A patch that mixes lysines and arginines with exposed tyrosines and a partly hydrophobic loop poses an awkward problem: a binder has to cover the nonpolar parts while compensating every polar group it takes out of water. This site lay on a PadR-like family transcriptional regulator from Eubacteriales, and the binder was an antibody Fv. All structures and outcomes here were computed, not measured, so real binding may differ.

Target sequence: MADFENQLKKGILSMLVLKLLKEKDMYGYEIIQKLEELSEGYHSLKEGTLYPMLYKFEDKGWVESYKVSFDEERKIPRKYYKITEHGKIEAFNQDMAWHILNEKTNKVLKYIDNKGGGNL

Starting Fv: VH: EVQLQQSGPELVKPGASVKISCKASGYSEDDYVINWVKQSHGKNLEWIGLIQSDDGKTRYNQKFKGKATLTVDKSSRTAYMELLSLTSEDSAVYYCARHDLETAAMDVWGAGTTVTVSS VL: DIQMTQTTSSLSASLGDRVTISCRASQDIDNELHWYQQKPDGTVNLLIFYASLLHSGVPSRFSGSGSGTDYSLTISNLEQEDIATYFCQQMYSSPLTFGGGTKLEIK

Predicted starting complex, target first:
């Protein structure tokens, strides 16, 4: 019960990570920093959660990883994650599922709060 | 379990060269990246460069181009640094350190190799 | 090249104290900063990566903070084993550069 909010956050992290990777390829800690920045600290993703998720995304074919080669003088070698075409489809499906869930859940809450329990 | 074993201390004369080694153990992967770092007088840390084991590509701090040469022997999992035309300013402790590709941090360090240039 | 400045070269503190070590970059490095501990015997350990993330096996009394150009390492509840020199290092661009170090002594 005290962790209800944390369970809600965990349920959407997959969608948020895939959405970030649609914008550009990122290394793992770049994903962590960007998510925290854009959510103003509300979504705090730790490496112990992120990396198992990324490995699962690779197993599902949604994401690939690669080492950045030294093509630029200032680049530091890092492992980057890239969304695949299959992953972009999954990102869209998760985004849609989120919006449908939110809409249908709010219909139930609005009925109960405004009419169902009190006016019947 | 990754460890880096560096070769022992070197006492050398000015004008000579020295080659120090850094052997990686505890790896199951074929691909690794090794940084080299100079520490002068037990204080200042300076990045010399790095080498990638998979293709032998190097990146040097411009300050050390012409002074240091980095190589790798993939079969023995050993990285090497050769220092040329030694002077007293090259007297230092030299570290090798693994470059972790996930963090871009030096997460495993060797014990260091002391190079003493005496005249 | 990005210069890393640790203005405090040495610190004295007592066991159980809380200390903060500062590091400033010559430009915004977007949290791409690590902290290392060098023990008196020369052993070097990674403590903090990406400004604030604790490396595996490092005690939770170590923490990192900061953004942009200004970063700090905080050590709470100092222990005897914390006698060391602490270095920051940026990984934003090549060449990789270190701060000058802050030597911590226990009174």
């Amino acid at each position: 019960m005290a962790d209800f909010e944390n369970q809600l956050k965990k349920g959407i992290l997959s969608m948020l990570v895939l959405k970030l990777l649609k914008e550009k390829d990122m290394y793992g800690y770049e994903i962590i920093q960007k998510l925290e920045e854009l959510s103003e600290g509300y979504h705090s993703l730790k490496e112990g959660t992120l990396y198992p998720m990324l490995y699962k995304f690779e197993d599902k074919g949604w994401v690939e990883s690669y080492k950045v080669s030294f093509d630029e003088e200032r680049k530091i070698p890092r492992k980057y994650y890239k969304i695949t075409e299959h992953g972009k489809i999954e990102a869209f499906n998760q985004d849609m599922a989120w919006h449908i869930l939110n809409e249908k859940t709010n219909k139930v809450l609005k009925y109960i709060d405004n009419k169902g329990g009190g006016n019947l | 379990e990754v460890q880096l074993q560096q070769s022992g201390p070197e006492l050398v004369k000015p004008g000579a060269s020295v080659k120090i080694s850094c052997k990686a153990s505890g790896y199951s992967e074929d691909d690794y990246v090794i940084n080299w770092v100079k520490q002068s007088h037990g204080k200042n840390l300076e990045w010399i460069g790095l080498i990638q084991s998979d293709d032998g590509k190097t990146r040097y701090n411009q300050k050390f181009k012409g002074k240091a040469t980095l190589t790798v022997d993939k079969s023995s999992r050993t990285a090497y640094m050769e220092l040329l035309s030694l002077t007293s300013e090259d007297s230092a402790v030299y570290y090798c350190a693994r470059h972790d590709l996930e963090t871009a941090a030096m997460d495993v360090w060797g014990a260091g190799t002391t190079v003493t240039v005496s005249s | 090249d990005i210069q890393m400045t640790q203005t405090t070269s040495s610190l004295s503190a007592s066991l159980g104290d809380r200390v903060t070590i500062s590091c400033r970059a010559s430009q915004d490095i977007d949290n791409e900063l690590h902290w290392y501990q060098q023990k008196p015997d020369g052993t070097v350990n990674l403590l903090i990566f990406y400004a604030s993330l604790l490396h595996s096996g490092v005690p939770s009394r170590f923490s990192g903070s900061g953004s942009g150009t200004d970063y700090s390492l905080t050590i709470s509840n100092l222990e005897q084993e914390d006698i060391a020199t602490y270095f920051c290092q940026q990984m934003y661009s090549s060449p990789l550069t270190f701060g000058g170090g802050t030597k911590l002594e226990i009174k």

Numbering runs sequentially along each chain, without an antibody scheme. Binder residues are marked heavy or light, and all others belong to the target.

The first step was heavy Gln52Glu, at a CDR-H2 glutamine that only grazed target Lys67, Phe70 and Pro77. Predicted affinity held steady, so the starting design remained the current lead. The glutamate formed a salt bridge with Lys67 and a hydrogen bond to Ser69, perhaps just repaying the cost of desolvating its charge.

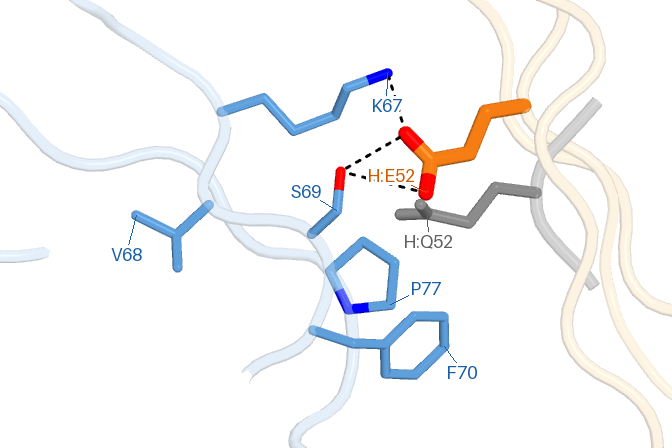
Heavy Gln52Glu, with the old side chain gray, the new one orange, and target residues including Lys67, Ser69, Phe70 and Pro77 blue. Here and below, any dashes link polar atoms that lie close in one sampled model; the description keeps to bonds found in a majority of the models.

Heavy Glu102Tyr replaced a CDR-H3 glutamate that hydrogen-bonded to target Tyr51 and Tyr81 and paired with Lys79. Of the two designs, the better predicted binder was the current lead. The tyrosine still touched Tyr51 and Lys79, but probably could not make up for the lost salt bridge and Tyr81 bond.

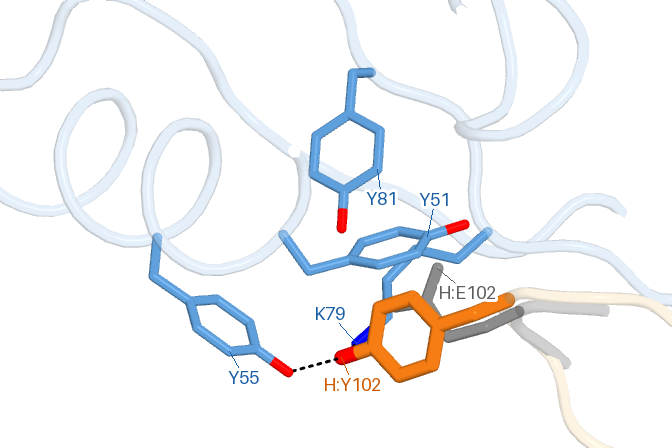
Heavy Glu102Tyr beside target Tyr51, Tyr55, Lys79 and Tyr81.

Light Tyr50Met changed a CDR-L2 ring that rested against target Tyr27 and Tyr29. Modelled binding held, and the edit was not kept. Methionine retained only the Tyr27 contact, suggesting that packing on Tyr29 from here was dispensable.

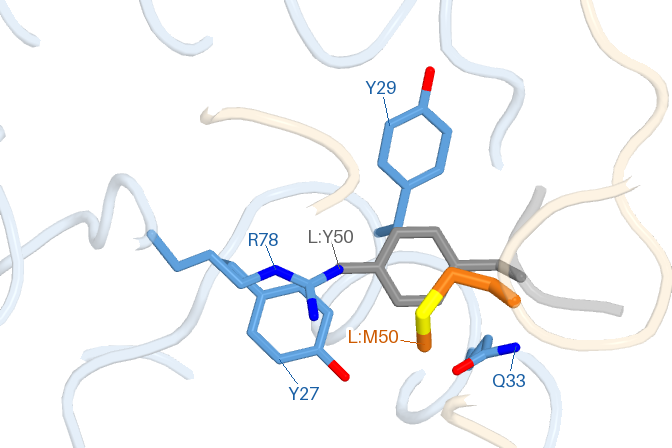
Light Tyr50Met with target Tyr27, Tyr29, Gln33 and Arg78.

Next came light Leu96Tyr in CDR-L3, where leucine lay against target Ile76. Under this edit predicted affinity went up, and the variant became the current lead. Tyrosine preserved that packing and added hydrogen bonds to the backbone of Arg74, Lys75 and Ile76. Its hydroxyl likely satisfied polar groups on the loop to which leucine offered nothing.

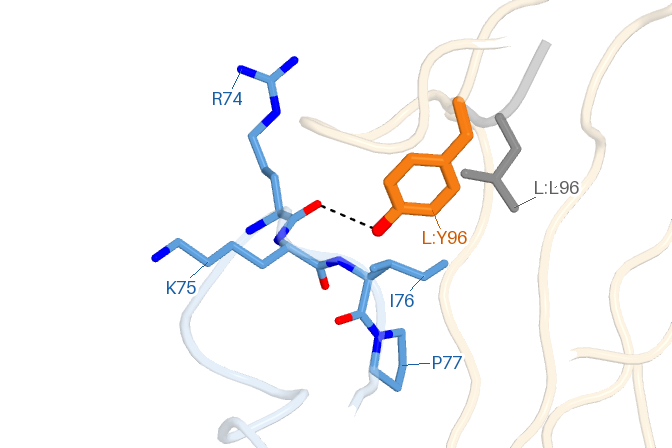
Light Leu96Tyr against the target loop from Arg74 to Pro77.

Heavy Leu101Pro altered a CDR-H3 residue that touched target Lys67, Pro77 and Arg78 and shared a backbone hydrogen bond with Lys79. Between lead and variant, the prediction favored the lead. Proline kept the backbone bond but traded packing on Pro77 for Lys79, so its compact, rigid ring may have fitted less well.

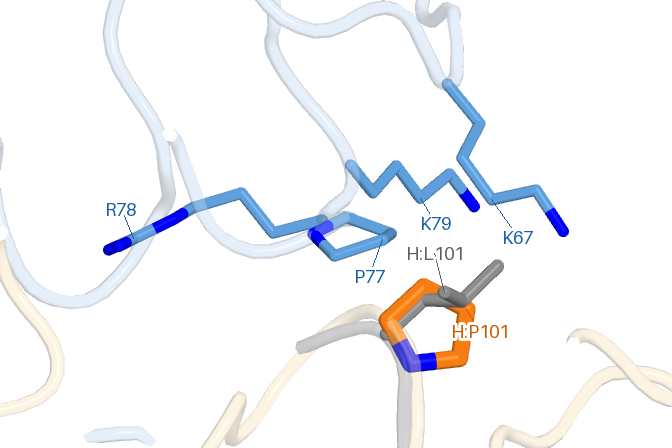
Heavy Leu101Pro among target Lys67, Pro77, Arg78 and Lys79.

The following step combined heavy Asn35Met with light Leu53Met/Ser94Asp. The asparagine scarcely reached target Ile76, the leucine sat on Tyr29, and the serine held Arg74 through packing and backbone hydrogen bonds. Computed binding worsened. Heavy Met35 packed against Ile76, light Met53 added Ile32, and light Asp94 formed a salt bridge with Arg74, but other heavy-chain contacts with Phe70, Ile76 and Pro77 disappeared. Those losses may have outweighed the gains, though no single edit could be blamed.

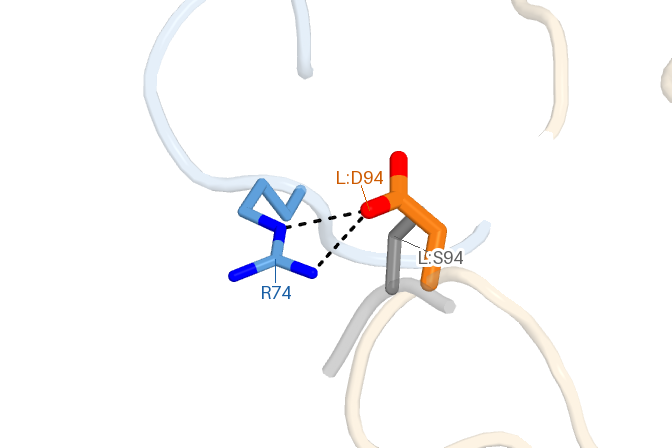
Light Ser94Asp next to target Arg74.

Heavy Asp31Glu/Val33Leu/Thr103Trp changed an aspartate paired with target Lys67, a valine at the fringe of Pro77 and a threonine lying on Tyr29. Expected affinity went down. The salt bridge survived, the leucine reached Pro77, and the tryptophan spread across Tyr29, Ile32, Glu47 and Tyr51. However, heavy Leu50 and heavy Gln52 came off Pro77, so the larger side chains together may have displaced their neighbours.

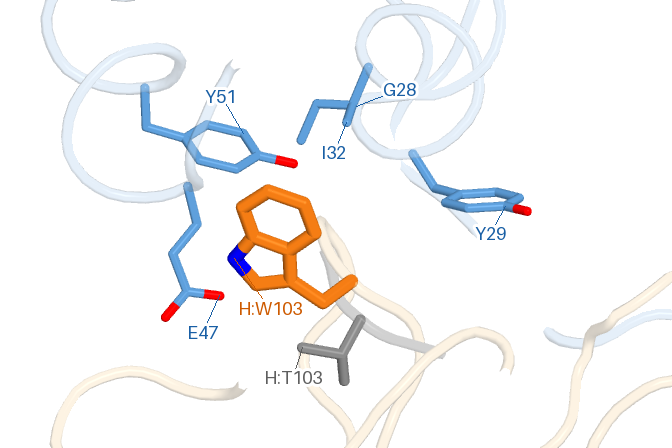
Heavy Thr103Trp with target Tyr29, Ile32, Glu47 and Tyr51.

Light Ser94Arg returned to the CDR-L3 serine whose backbone bonded to target Arg74. Of the two, the current lead was by far the better predicted binder. The new arginine left Arg74 for Phe70, and heavy Arg59 lost contacts with Arg74 and Lys75. Bulk probably disturbed the loop pairing, with like-charge repulsion possibly adding to it.

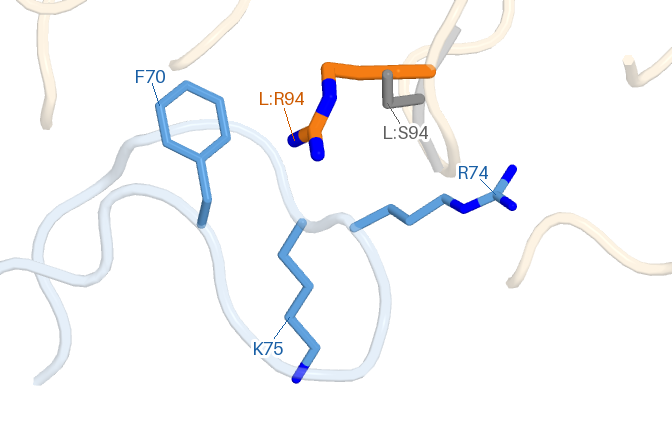
Light Ser94Arg near target Phe70, Arg74 and Lys75.

Light Ser94Gln put a neutral side chain at the same spot against target Arg74. Modelled binding worsened sharply. Glutamine kept the serine's contacts, while heavy Arg59 stopped packing on Arg74 and light Tyr50 lost a bond to Gln33. That hardly explained so large a drop, although the variants at this position were all consistent with a need for a small residue.

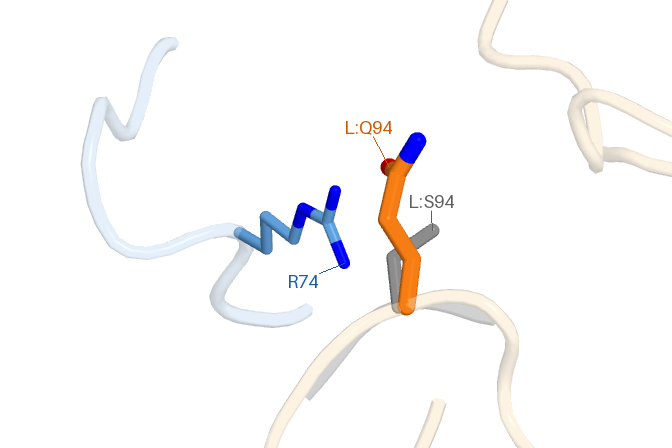
Light Ser94Gln beside target Arg74.

Heavy Ala104Gly was then joined with light Asn31Phe/Tyr96Arg. The alanine touched target Ile76 and Arg78, the asparagine brushed Gln33, and the tyrosine bonded to the loop backbone. Predicted affinity fell steeply, and the complex could not be modelled reliably enough to read contacts. Swapping the tyrosine for a cation beside a basic loop was a plausible cause, but was not tested alone.

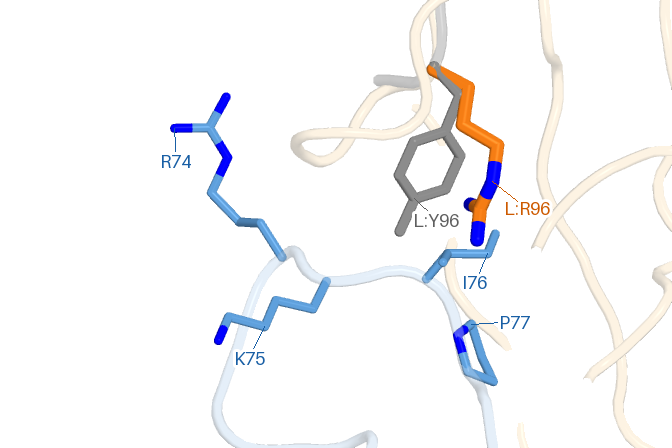
Light Tyr96Arg, laid onto the earlier design's pose, with target Arg74 through Pro77.

Heavy His99Trp enlarged a CDR-H3 residue that packed against target Ile76 and hydrogen-bonded to the Pro77 backbone. The prediction preferred the current lead by a wide margin. Tryptophan made both of the same contacts, which left the result largely unexplained.

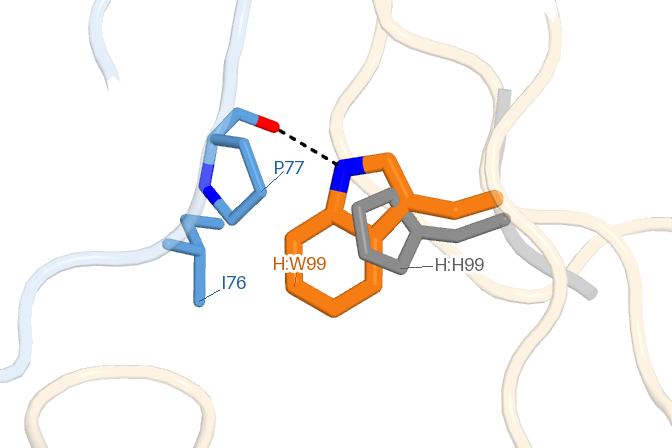
Heavy His99Trp with target Ile76 and Pro77.

Another step paired heavy Arg59Tyr with light Ser93Asn/Tyr96Ser. The arginine bonded to the backbone of target Phe70, Arg74 and Lys75, the serine skimmed Arg74, and the tyrosine held Arg74 through Ile76. Computed binding became much worse, and no trustworthy arrangement of the complex emerged. Removing two side chains that gripped the same loop probably mattered, though their shares could not be separated.

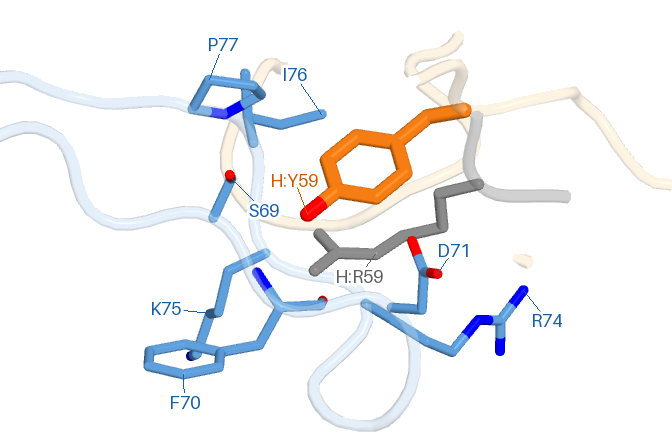
Heavy Arg59Tyr by the target loop, including Phe70, Arg74 and Lys75.

Heavy His99Met revisited the histidine facing target Ile76 and Pro77. Expected affinity dropped greatly, and the binder's placement was too uncertain to interpret. Since tryptophan had also fared badly, the position may need histidine's particular combination of size and hydrogen bonding.

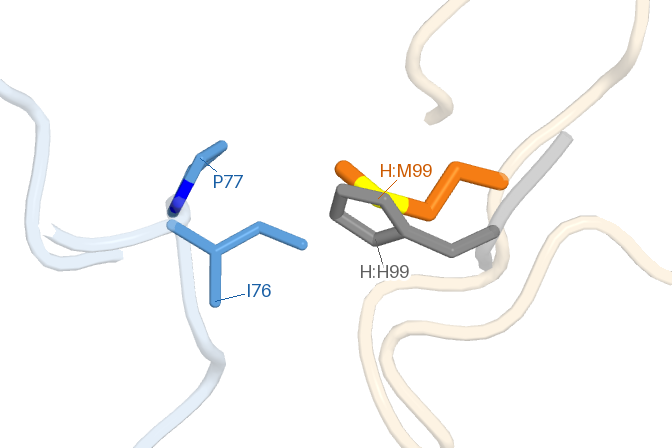
Heavy His99Met facing target Ile76 and Pro77.

Heavy Ala104Asp changed the CDR-H3 alanine resting on target Ile76 and Arg78. Of the two designs, the better predicted binder was the variant, which became the current lead. Aspartate stayed against Ile76 and formed a salt bridge with Arg78, while nearby contacts shuffled and heavy His99 lost its bond to Pro77. A short acid likely suited a position already so close to the arginine.

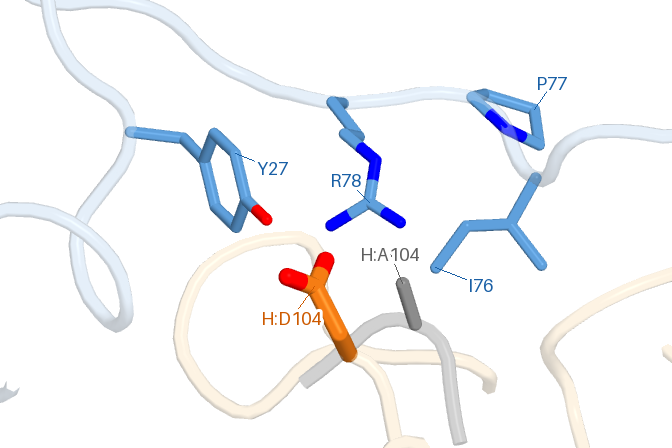
Heavy Ala104Asp with target Tyr27, Ile76, Pro77 and Arg78.

Heavy Gln52Glu/Glu102Gln then came with light Met91Ile. In this lead, the glutamine bonded to target Lys67 and touched Pro77, the glutamate engaged Tyr51 and Tyr55 with no bridge to Lys79, and the methionine lay on Ile76. Predicted binding improved, and all three edits were carried forward. Heavy Glu52 paired with Lys67 and bonded to Ser69, heavy Gln102 kept Tyr51 but released Tyr55, and light Ile91 stayed on Ile76. Heavy His99 also regained its Pro77 bond. Heavy Gln52Glu alone had been neutral in the starting design, so the gain may have depended on its companions or on the changed background.

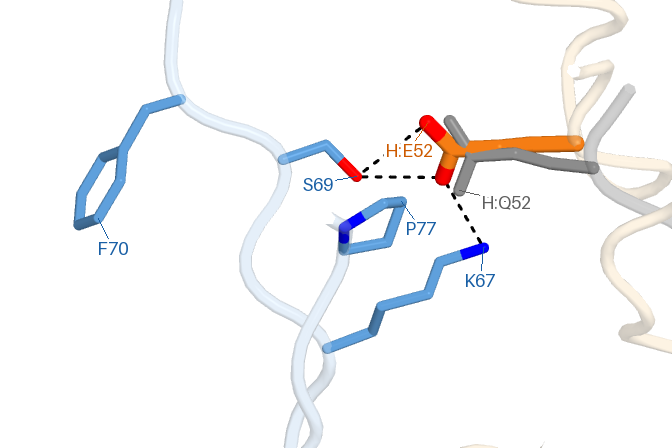
Heavy Gln52Glu with target Lys67, Ser69, Phe70 and Pro77.

Light Ser56Arg replaced a CDR-L2 serine whose backbone bonded to target Glu47. Computed affinity held steady, and the current lead stayed. Arginine kept that bond and added packing and a salt bridge with Glu47, perhaps offset by the cost of ordering a long, flexible side chain.

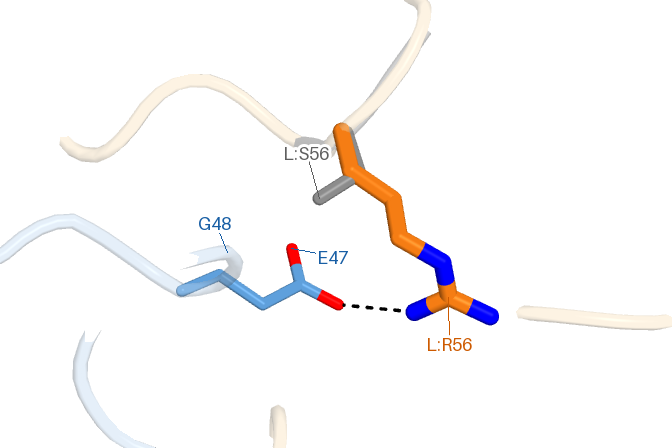
Light Ser56Arg near target Glu47 and Gly48.

The best design overall carried heavy Gln52Glu/Glu102Gln/Ala104Asp and light Met91Ile/Leu96Tyr. It was predicted to bind far better than the start, with a confidently modelled interface.

Final Fv: VH: EVQLQQSGPELVKPGASVKISCKASGYSEDDYVINWVKQSHGKNLEWIGLIESDDGKTRYNQKFKGKATLTVDKSSRTAYMELLSLTSEDSAVYYCARHDLQTDAMDVWGAGTTVTVSS VL: DIQMTQTTSSLSASLGDRVTISCRASQDIDNELHWYQQKPDGTVNLLIFYASLLHSGVPSRFSGSGSGTDYSLTISNLEQEDIATYFCQQIYSSPYTFGGGTKLEIK

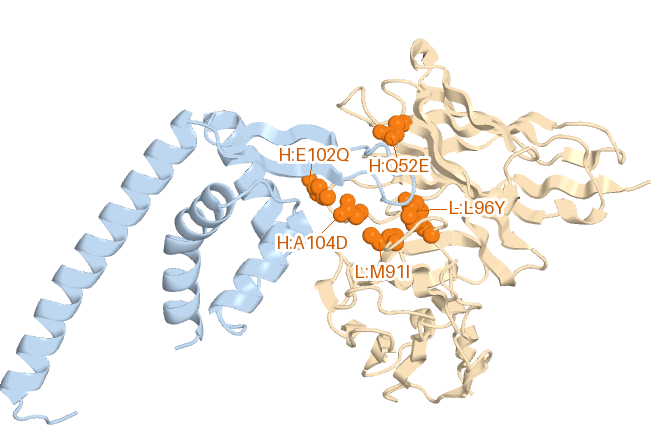
The whole final complex, with the target pale blue, the binder pale orange and the side chains that differ from the start as orange spheres.

The predictions favored a binder that held the backbone of the target loop from Arg74 to Pro77, using tyrosine at light 96, a small serine at light 94, histidine at heavy 99 and probably arginine at heavy 59. They also favored acids facing the basic strand residues: heavy Asp104 and light Glu32 at Arg78, and heavy Asp31, heavy Glu52 and heavy Asp54 at Lys67. Leucine at heavy 101 supplied packing across those strands, while light Tyr50 and light Leu53 covered Tyr29. Only light Tyr96 and heavy Asp104 showed a predicted benefit as single edits.

The changes to avoid were longer side chains at light 94, replacement of heavy His99, proline at heavy 101 and tyrosine at heavy 102. Extra contacts alone were a poor guide, since added bulk or another salt bridge often left predicted binding unchanged or weaker.